Minibinder substitutions against an NADPH-dependent FMN reductase-like domain-containing protein

The target is an NADPH-dependent FMN reductase-like domain-containing protein: MKILVINCSGRAENNTKFIYYNILKKLEISEKLEFDIISLYDIYEKLPDYLTIFGRYKCILWLTPEYNRSYSSNVKYFIENLGVENFYGKINGIISTSIGPSSRCGLNEFANLLFSMDTLVIPPGIEYNYLLEIDENTINRIKVLLKNLKFFYLKLL

The starting minibinder is: PSEEEIRLKKALWKLEKGILRFAQVNFDDEASDFTTQVFIKVLEKKKTLLSKVEFLAEFLKIMLDGKAAGLSQEEIVKKLRELSKKV

In silico complex, binder last:
Amino acid sequence: MKILVINCSGRAENNTKFIYYNILKKLEISEKLEFDIISLYDIYEKLPDYLTIFGRYKCILWLTPEYNRSYSSNVKYFIENLGVENFYGKINGIISTSIGPSSRCGLNEFANLLFSMDTLVIPPGIEYNYLLEIDENTINRIKVLLKNLKFFYLKLL
Amino acid sequence: PSEEEIRLKKALWKLEKGILRFAQVNFDDEASDFTTQVFIKVLEKKKTLLSKVEFLAEFLKIMLDGKAAGLSQEEIVKKLRELSKKV
């Protein structure tokens, strides 16, 4: 099972990529998953390529940094260009990141955007503060999300 | 697939979206986790598309009617737990 990971950062920075390389990639063998990644920091230059890549996956995992209690302008631009037809039949998971104590507002705003695209958002939504040491509870919640994504992929797709 | 099967799959998709969106907006993590587990059980245990659609339609109706009536999350979850005993 292949999952497209989308790094929604508007900057070519490593903070959001920390979850990918230090958590998700290390879970590939134990969870029997394969992750591919794109990064939206260069979305205005790479839009046609990223639209094509997106169409190849039924399961999407969004890494969404919280910007002003919401999501980035880059991911909004990407989703507007995808349109509703490119979301039908897809399932989505969300990991919201911040340097503050909570990213719940960004998580909820992004979930609502995805639901408006006639697509499924699979719980749990994950909040991660990458200024803190990764804890067992956050890793376990990520594993639950991945297990739920696998279940819904096999039963719905 | 038949026209009826296509229609039931579309209905199932809309119910799934409605239930998951309701939980995301209105429920805390514990209630959302409960909702997800009932959802998984229904998809796993019910044998036909029609039975899945019928159960999830009642599930969503309880959610929507409860919110419209001003019921608390706890009161809505209690009704959903009673329904889930039928899975």

All structures and binding outcomes here are computed predictions, not measurements.

Round 1 tries R21L in the binder's first helix, where Arg21 hydrogen bonds to target Asn112 and rests against Phe115. In terms of predicted binding, R21L makes the binder far inferior to the starting design, which remains the incumbent. The variant has no reliable placement on the target. Leucine probably lacks the reach and polar tip that suit this spot.

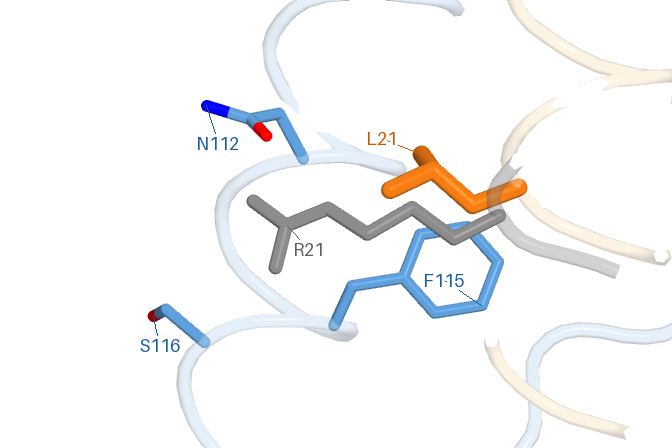
R21L, with the old side chain in gray, the new one in orange, and target Asn112, Phe115 and Ser116 in blue. Dashes in these pictures mark polar contacts in a single prediction; the text follows the consensus of the predictions, so the two can differ.

Round 2 tries S32T in the second helix, where Ser32 only grazes target Pro123. S32T is predicted to make a much tighter binder and is carried forward. Thr32 sits properly against Pro123, suggesting that its extra methyl group fills a small gap beside the nonpolar ring.

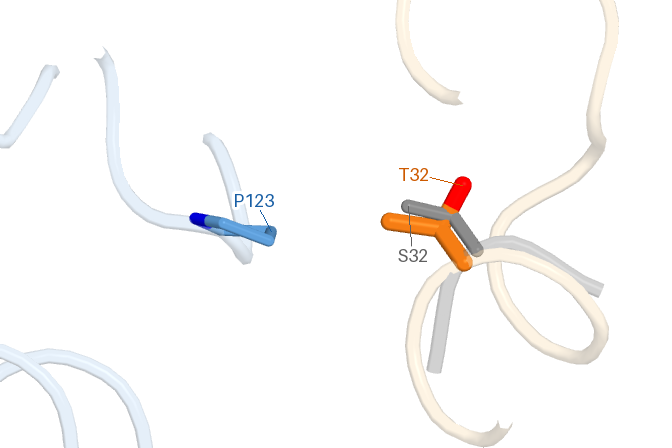
S32T beside target Pro123.

Round 3 tries I40Y in the second helix, where Ile40 leans on target Phe151. Versus the incumbent, I40Y is expected to bind far worse, so Ile40 stays. No dependable binding mode emerges, perhaps because a rigid ring with a polar hydroxyl fits poorly against this hydrophobic surface.

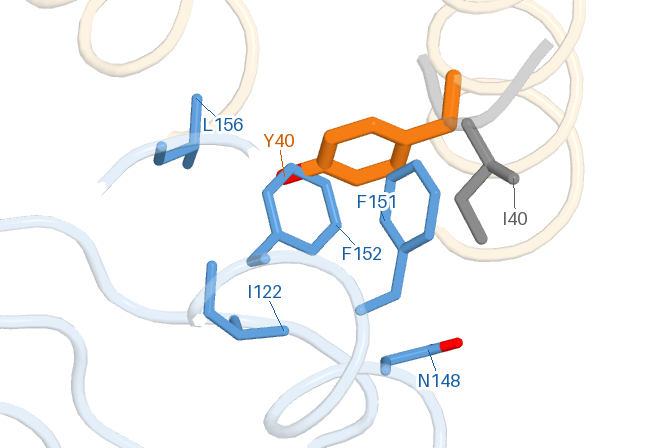
I40Y overlaid on the earlier design's pose, with target Ile122, Asn148, Phe151, Phe152 and Leu156.

Round 4 tries K14Q in the first helix, where Lys14 has no consistent target contact. For predicted binding, K14Q leaves the binder on par with the incumbent and is not kept. Gln14 hydrogen bonds to target Asp118. The binder's Trp13 also gains contacts with Asp118, and its Ile40 reaches target Phe152. These additions apparently count for little.

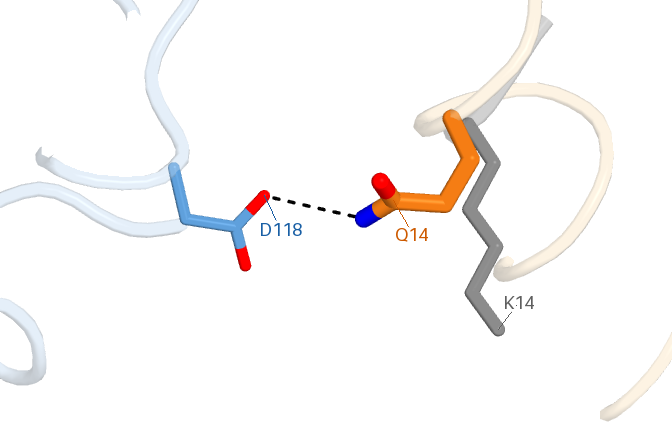
K14Q beside target Asp118.

Round 5 tries V25R in the first helix, where Val25 just brushes target Asn112. The modelled binder is neither tighter nor looser, so Val25 stays. Arg25 also only brushes Asn112, although binder Glu16 gains a salt bridge to target Lys155. Position 25 seems peripheral.

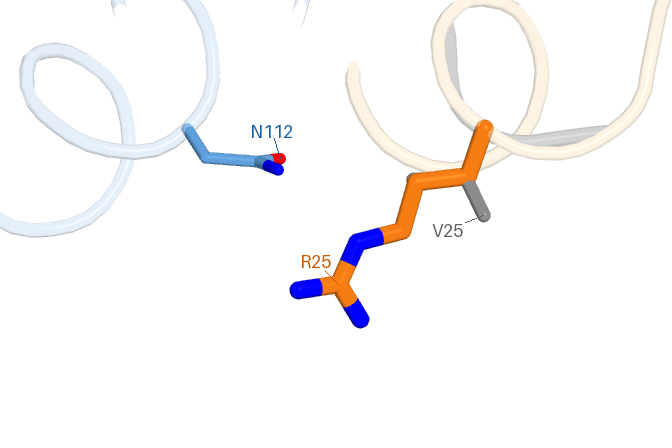
V25R beside target Asn112.

Round 6 tries F39I in the second helix, where Phe39 lies against target Phe152. Versus the incumbent, F39I is predicted to bind better and is adopted. Ile39 keeps that contact, and binder Ile40 now meets Phe152 while Leu43 leaves it. The binder's Trp13 loses its hydrogen bond to target Asp118, and its Leu20 parts from target Leu120. A smaller side chain may let the helix settle differently, but these mixed changes offer no clear explanation.

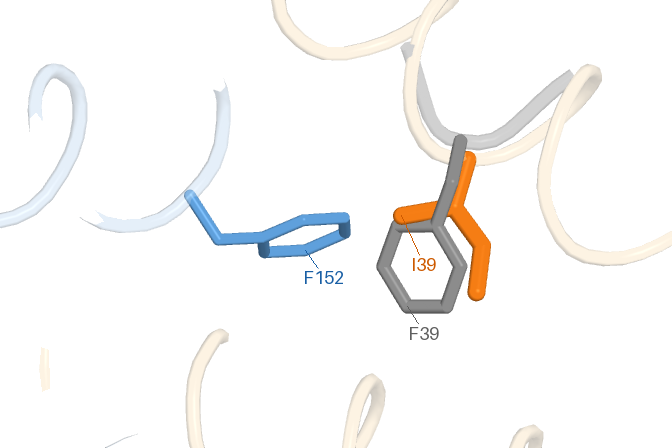
F39I beside target Phe152.

Round 7 tries E44L in the second helix, where Glu44 rests on target Phe151. In computed binding, E44L makes the binder inferior to the incumbent and is dropped. Leu44 still touches Phe151, but binder Thr36 loses target Pro123. The branched side chain may nudge the helix out of position.

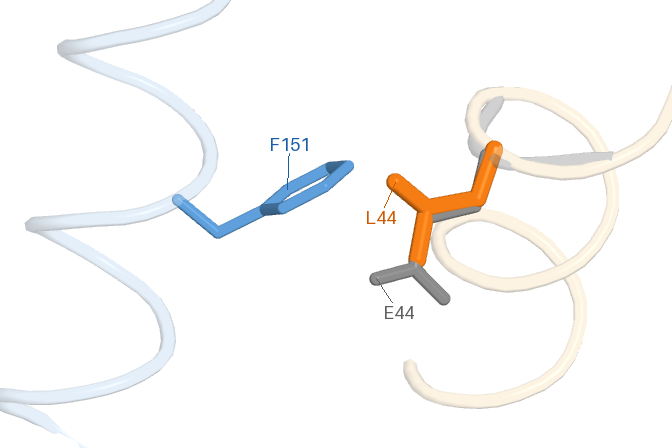
E44L beside target Phe151.

Round 8 tries D33N in the second helix, where Asp33 forms a salt bridge with target Arg141. D33N is expected to make the binder neither tighter nor looser, so Asp33 stays. Asn33 has no lasting target contact, and binder Thr36 comes off target Pro123. However, binder Asp29 picks up Arg141, which may compensate.

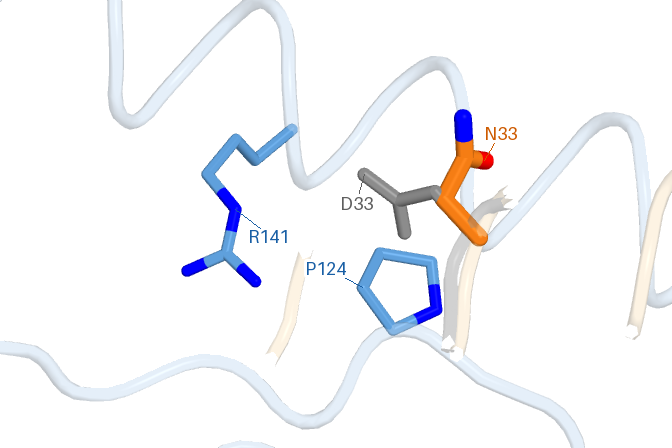
D33N with target Pro124 and Arg141.

Round 9 tries T36W in the second helix, where Thr36 touches target Pro123. Against the incumbent, T36W is predicted to bind far worse and is discarded. The variant cannot be placed with confidence. Tryptophan is probably too large for the space threonine occupies.

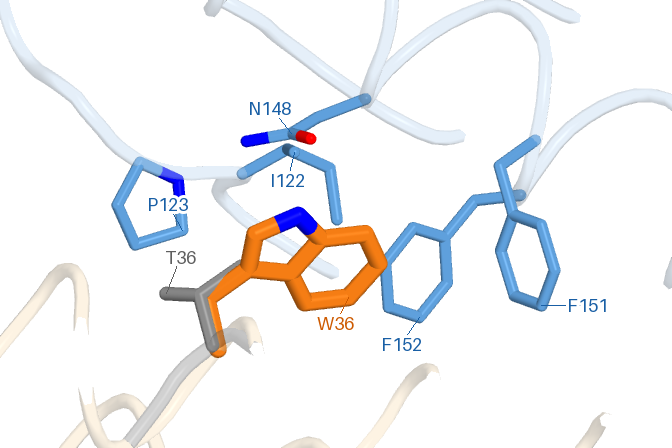
T36W overlaid on the earlier design's pose, with target Ile122, Pro123, Asn148, Phe151 and Phe152.

Round 10 tries L20I in the first helix, where Leu20 contacts target Phe115 and Pro123. In terms of modelled binding, L20I makes the binder far inferior, so Leu20 stays. No trustworthy complex results. Since the two residues are the same size, shape is the likely issue: isoleucine branches next to the backbone and suits a helix less well.

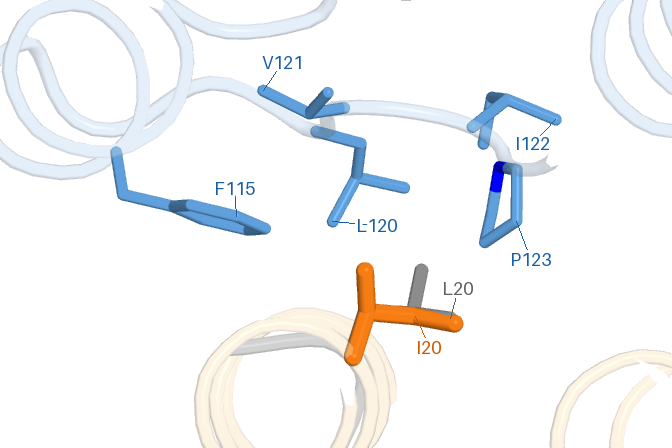
L20I overlaid on the earlier design's pose, with target Phe115 and Leu120 through Pro123.

Round 11 tries Q37N in the second helix, where Gln37 lightly touches target Asn148. Q37N is predicted to make a looser binder and is set aside. Asn37 has no steady partner, and the binder's Glu16 and Thr36 lose target Leu120 and Pro123, respectively. Asparagine's shorter reach and lower helix propensity could both contribute.

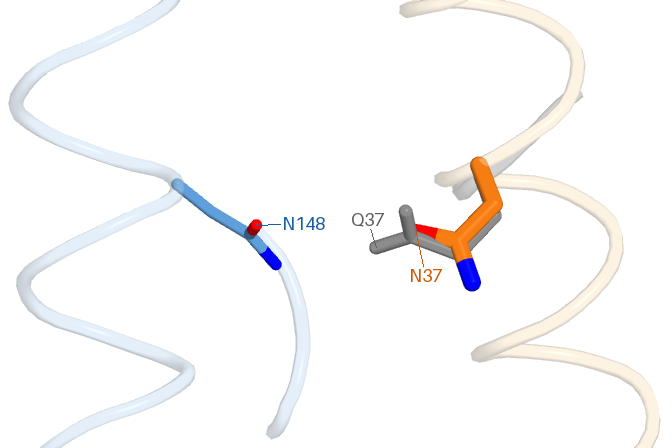
Q37N beside target Asn148.

Round 12 tries E44V, again replacing the second-helix glutamate that lies on target Phe151. Versus the incumbent, E44V is expected to bind far worse, so Glu44 stays. Val44 makes no consistent contact, binder Trp13 loses target Tyr88 and Leu156, and binder Glu16 loses target Leu120. Together with E44L, this suggests that the position prefers a long, polar side chain to a branched hydrophobic one, especially a short one.

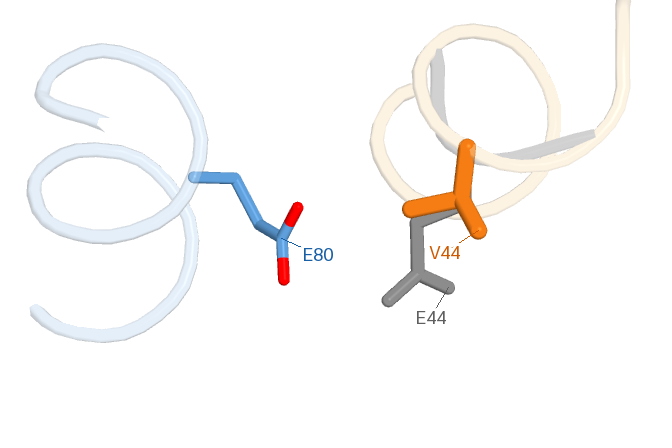
E44V with the old binder overlaid on the new pose, showing target Glu80.

Round 13 tries Q24H in the first helix, where Gln24 hydrogen bonds to target Asn108 and lies against Ala111 and Phe115. In predicted binding, Q24H is on par with the incumbent and is not adopted. His24 keeps the packing without the hydrogen bond, and binder Lys52 comes near the like-charged target Lys155. The packing may matter more here than the bond.

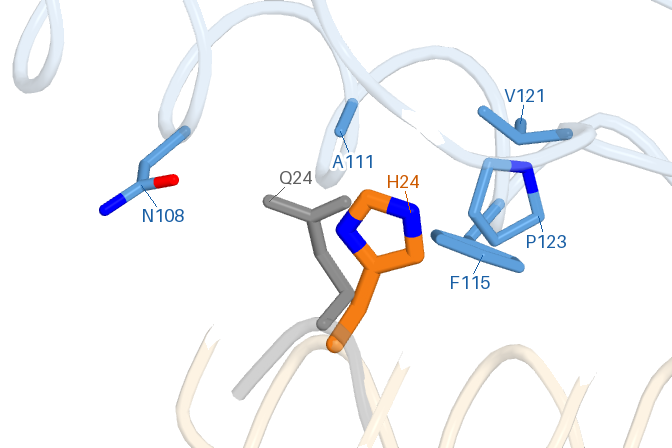
Q24H with target Asn108, Ala111, Phe115, Val121 and Pro123.

Round 14 tries E16I in the first helix, where Glu16 touches target Leu120 and forms a salt bridge with Lys155. E16I is predicted to make a tighter binder and joins the incumbent. Ile16 contacts both target Leu120 and Leu156, so covering these leucines is plausibly worth more than the charge pair. Elsewhere, binder Trp13 trades target Tyr88 for Leu157, binder Leu43 trades target Lys155 for Phe152, and binder Thr36 leaves target Pro123.

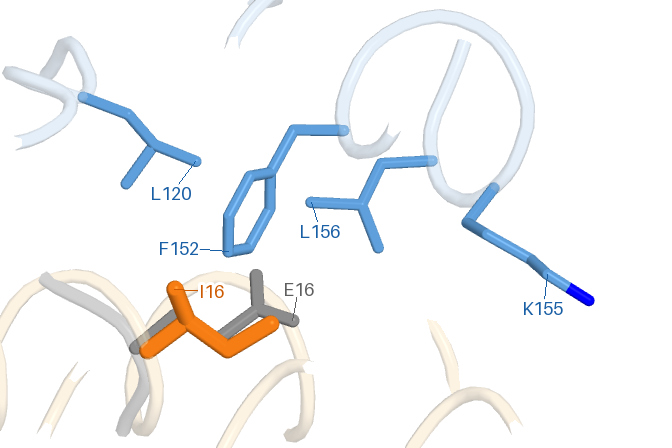
E16I with target Leu120, Phe152, Lys155 and Leu156.

Round 15 tries I40M in the second helix, where Ile40 now touches target Phe151 and Phe152. Versus the incumbent, I40M is expected to bind about equally well, so Ile40 stays. Met40 keeps both contacts and adds target Asn148, while binder Leu43 regains target Lys155. Flexible methionine presumably adapts to a space that tyrosine cannot.

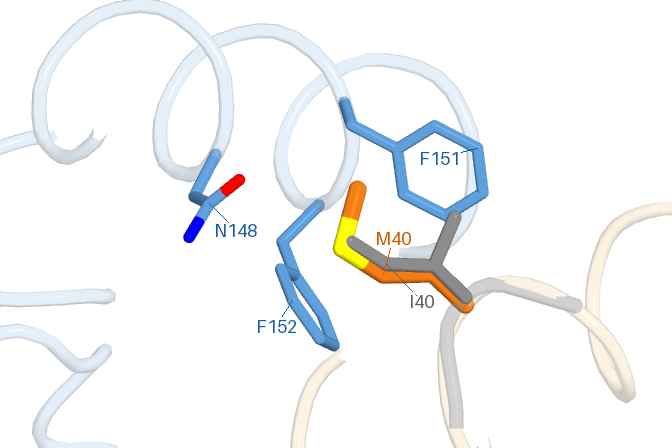
I40M with target Asn148, Phe151 and Phe152.

The best design in the series is S32T/F39I/E16I, which has a confidently modelled interface and is predicted to bind far better than the start: PSEEEIRLKKALWKLIKGILRFAQVNFDDEATDFTTQVIIKVLEKKKTLLSKVEFLAEFLKIMLDGKAAGLSQEEIVKKLRELSKKV

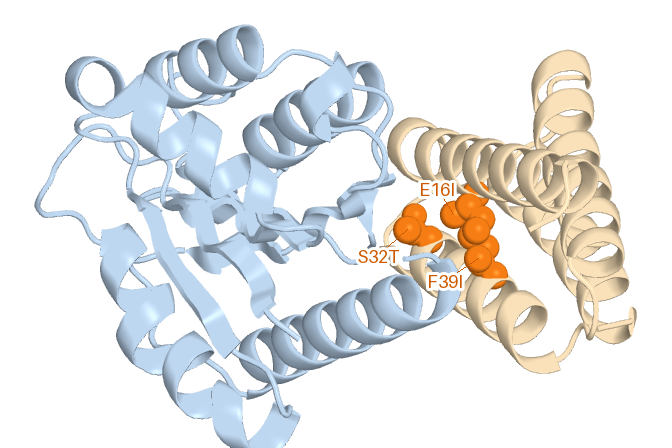
The whole final complex, with the target in pale blue, the binder in pale orange and the S32T/F39I/E16I side chains as orange spheres.

The predictions favor a binder that covers the target's hydrophobic surface with closely fitting side chains. On the first helix, that means Trp13 and an aliphatic Ile16 around target Leu120, leucine at position 20 against target Phe115 and Pro123, and a long Arg21 over Phe115. Either glutamine or histidine serves at 24. On the second helix, they favor threonine at 32 against target Pro123, with aliphatic residues at 39, 40 and 43 over the target's Phe151 and Phe152. The binder's Lys17, Asp29 and Asp33 pair with target Asp118, Arg104 and Arg141, respectively, though the charge at 33 appears dispensable.

The predictions disfavor bulky aromatics at binder positions 36 and 40, isoleucine at 20, shortening Gln37, and branched hydrophobic replacements for Arg21 or Glu44. Extra polar contacts, such as that of Gln14, bring no clear predicted gain, and added hydrophobicity seems to help only where its shape fits.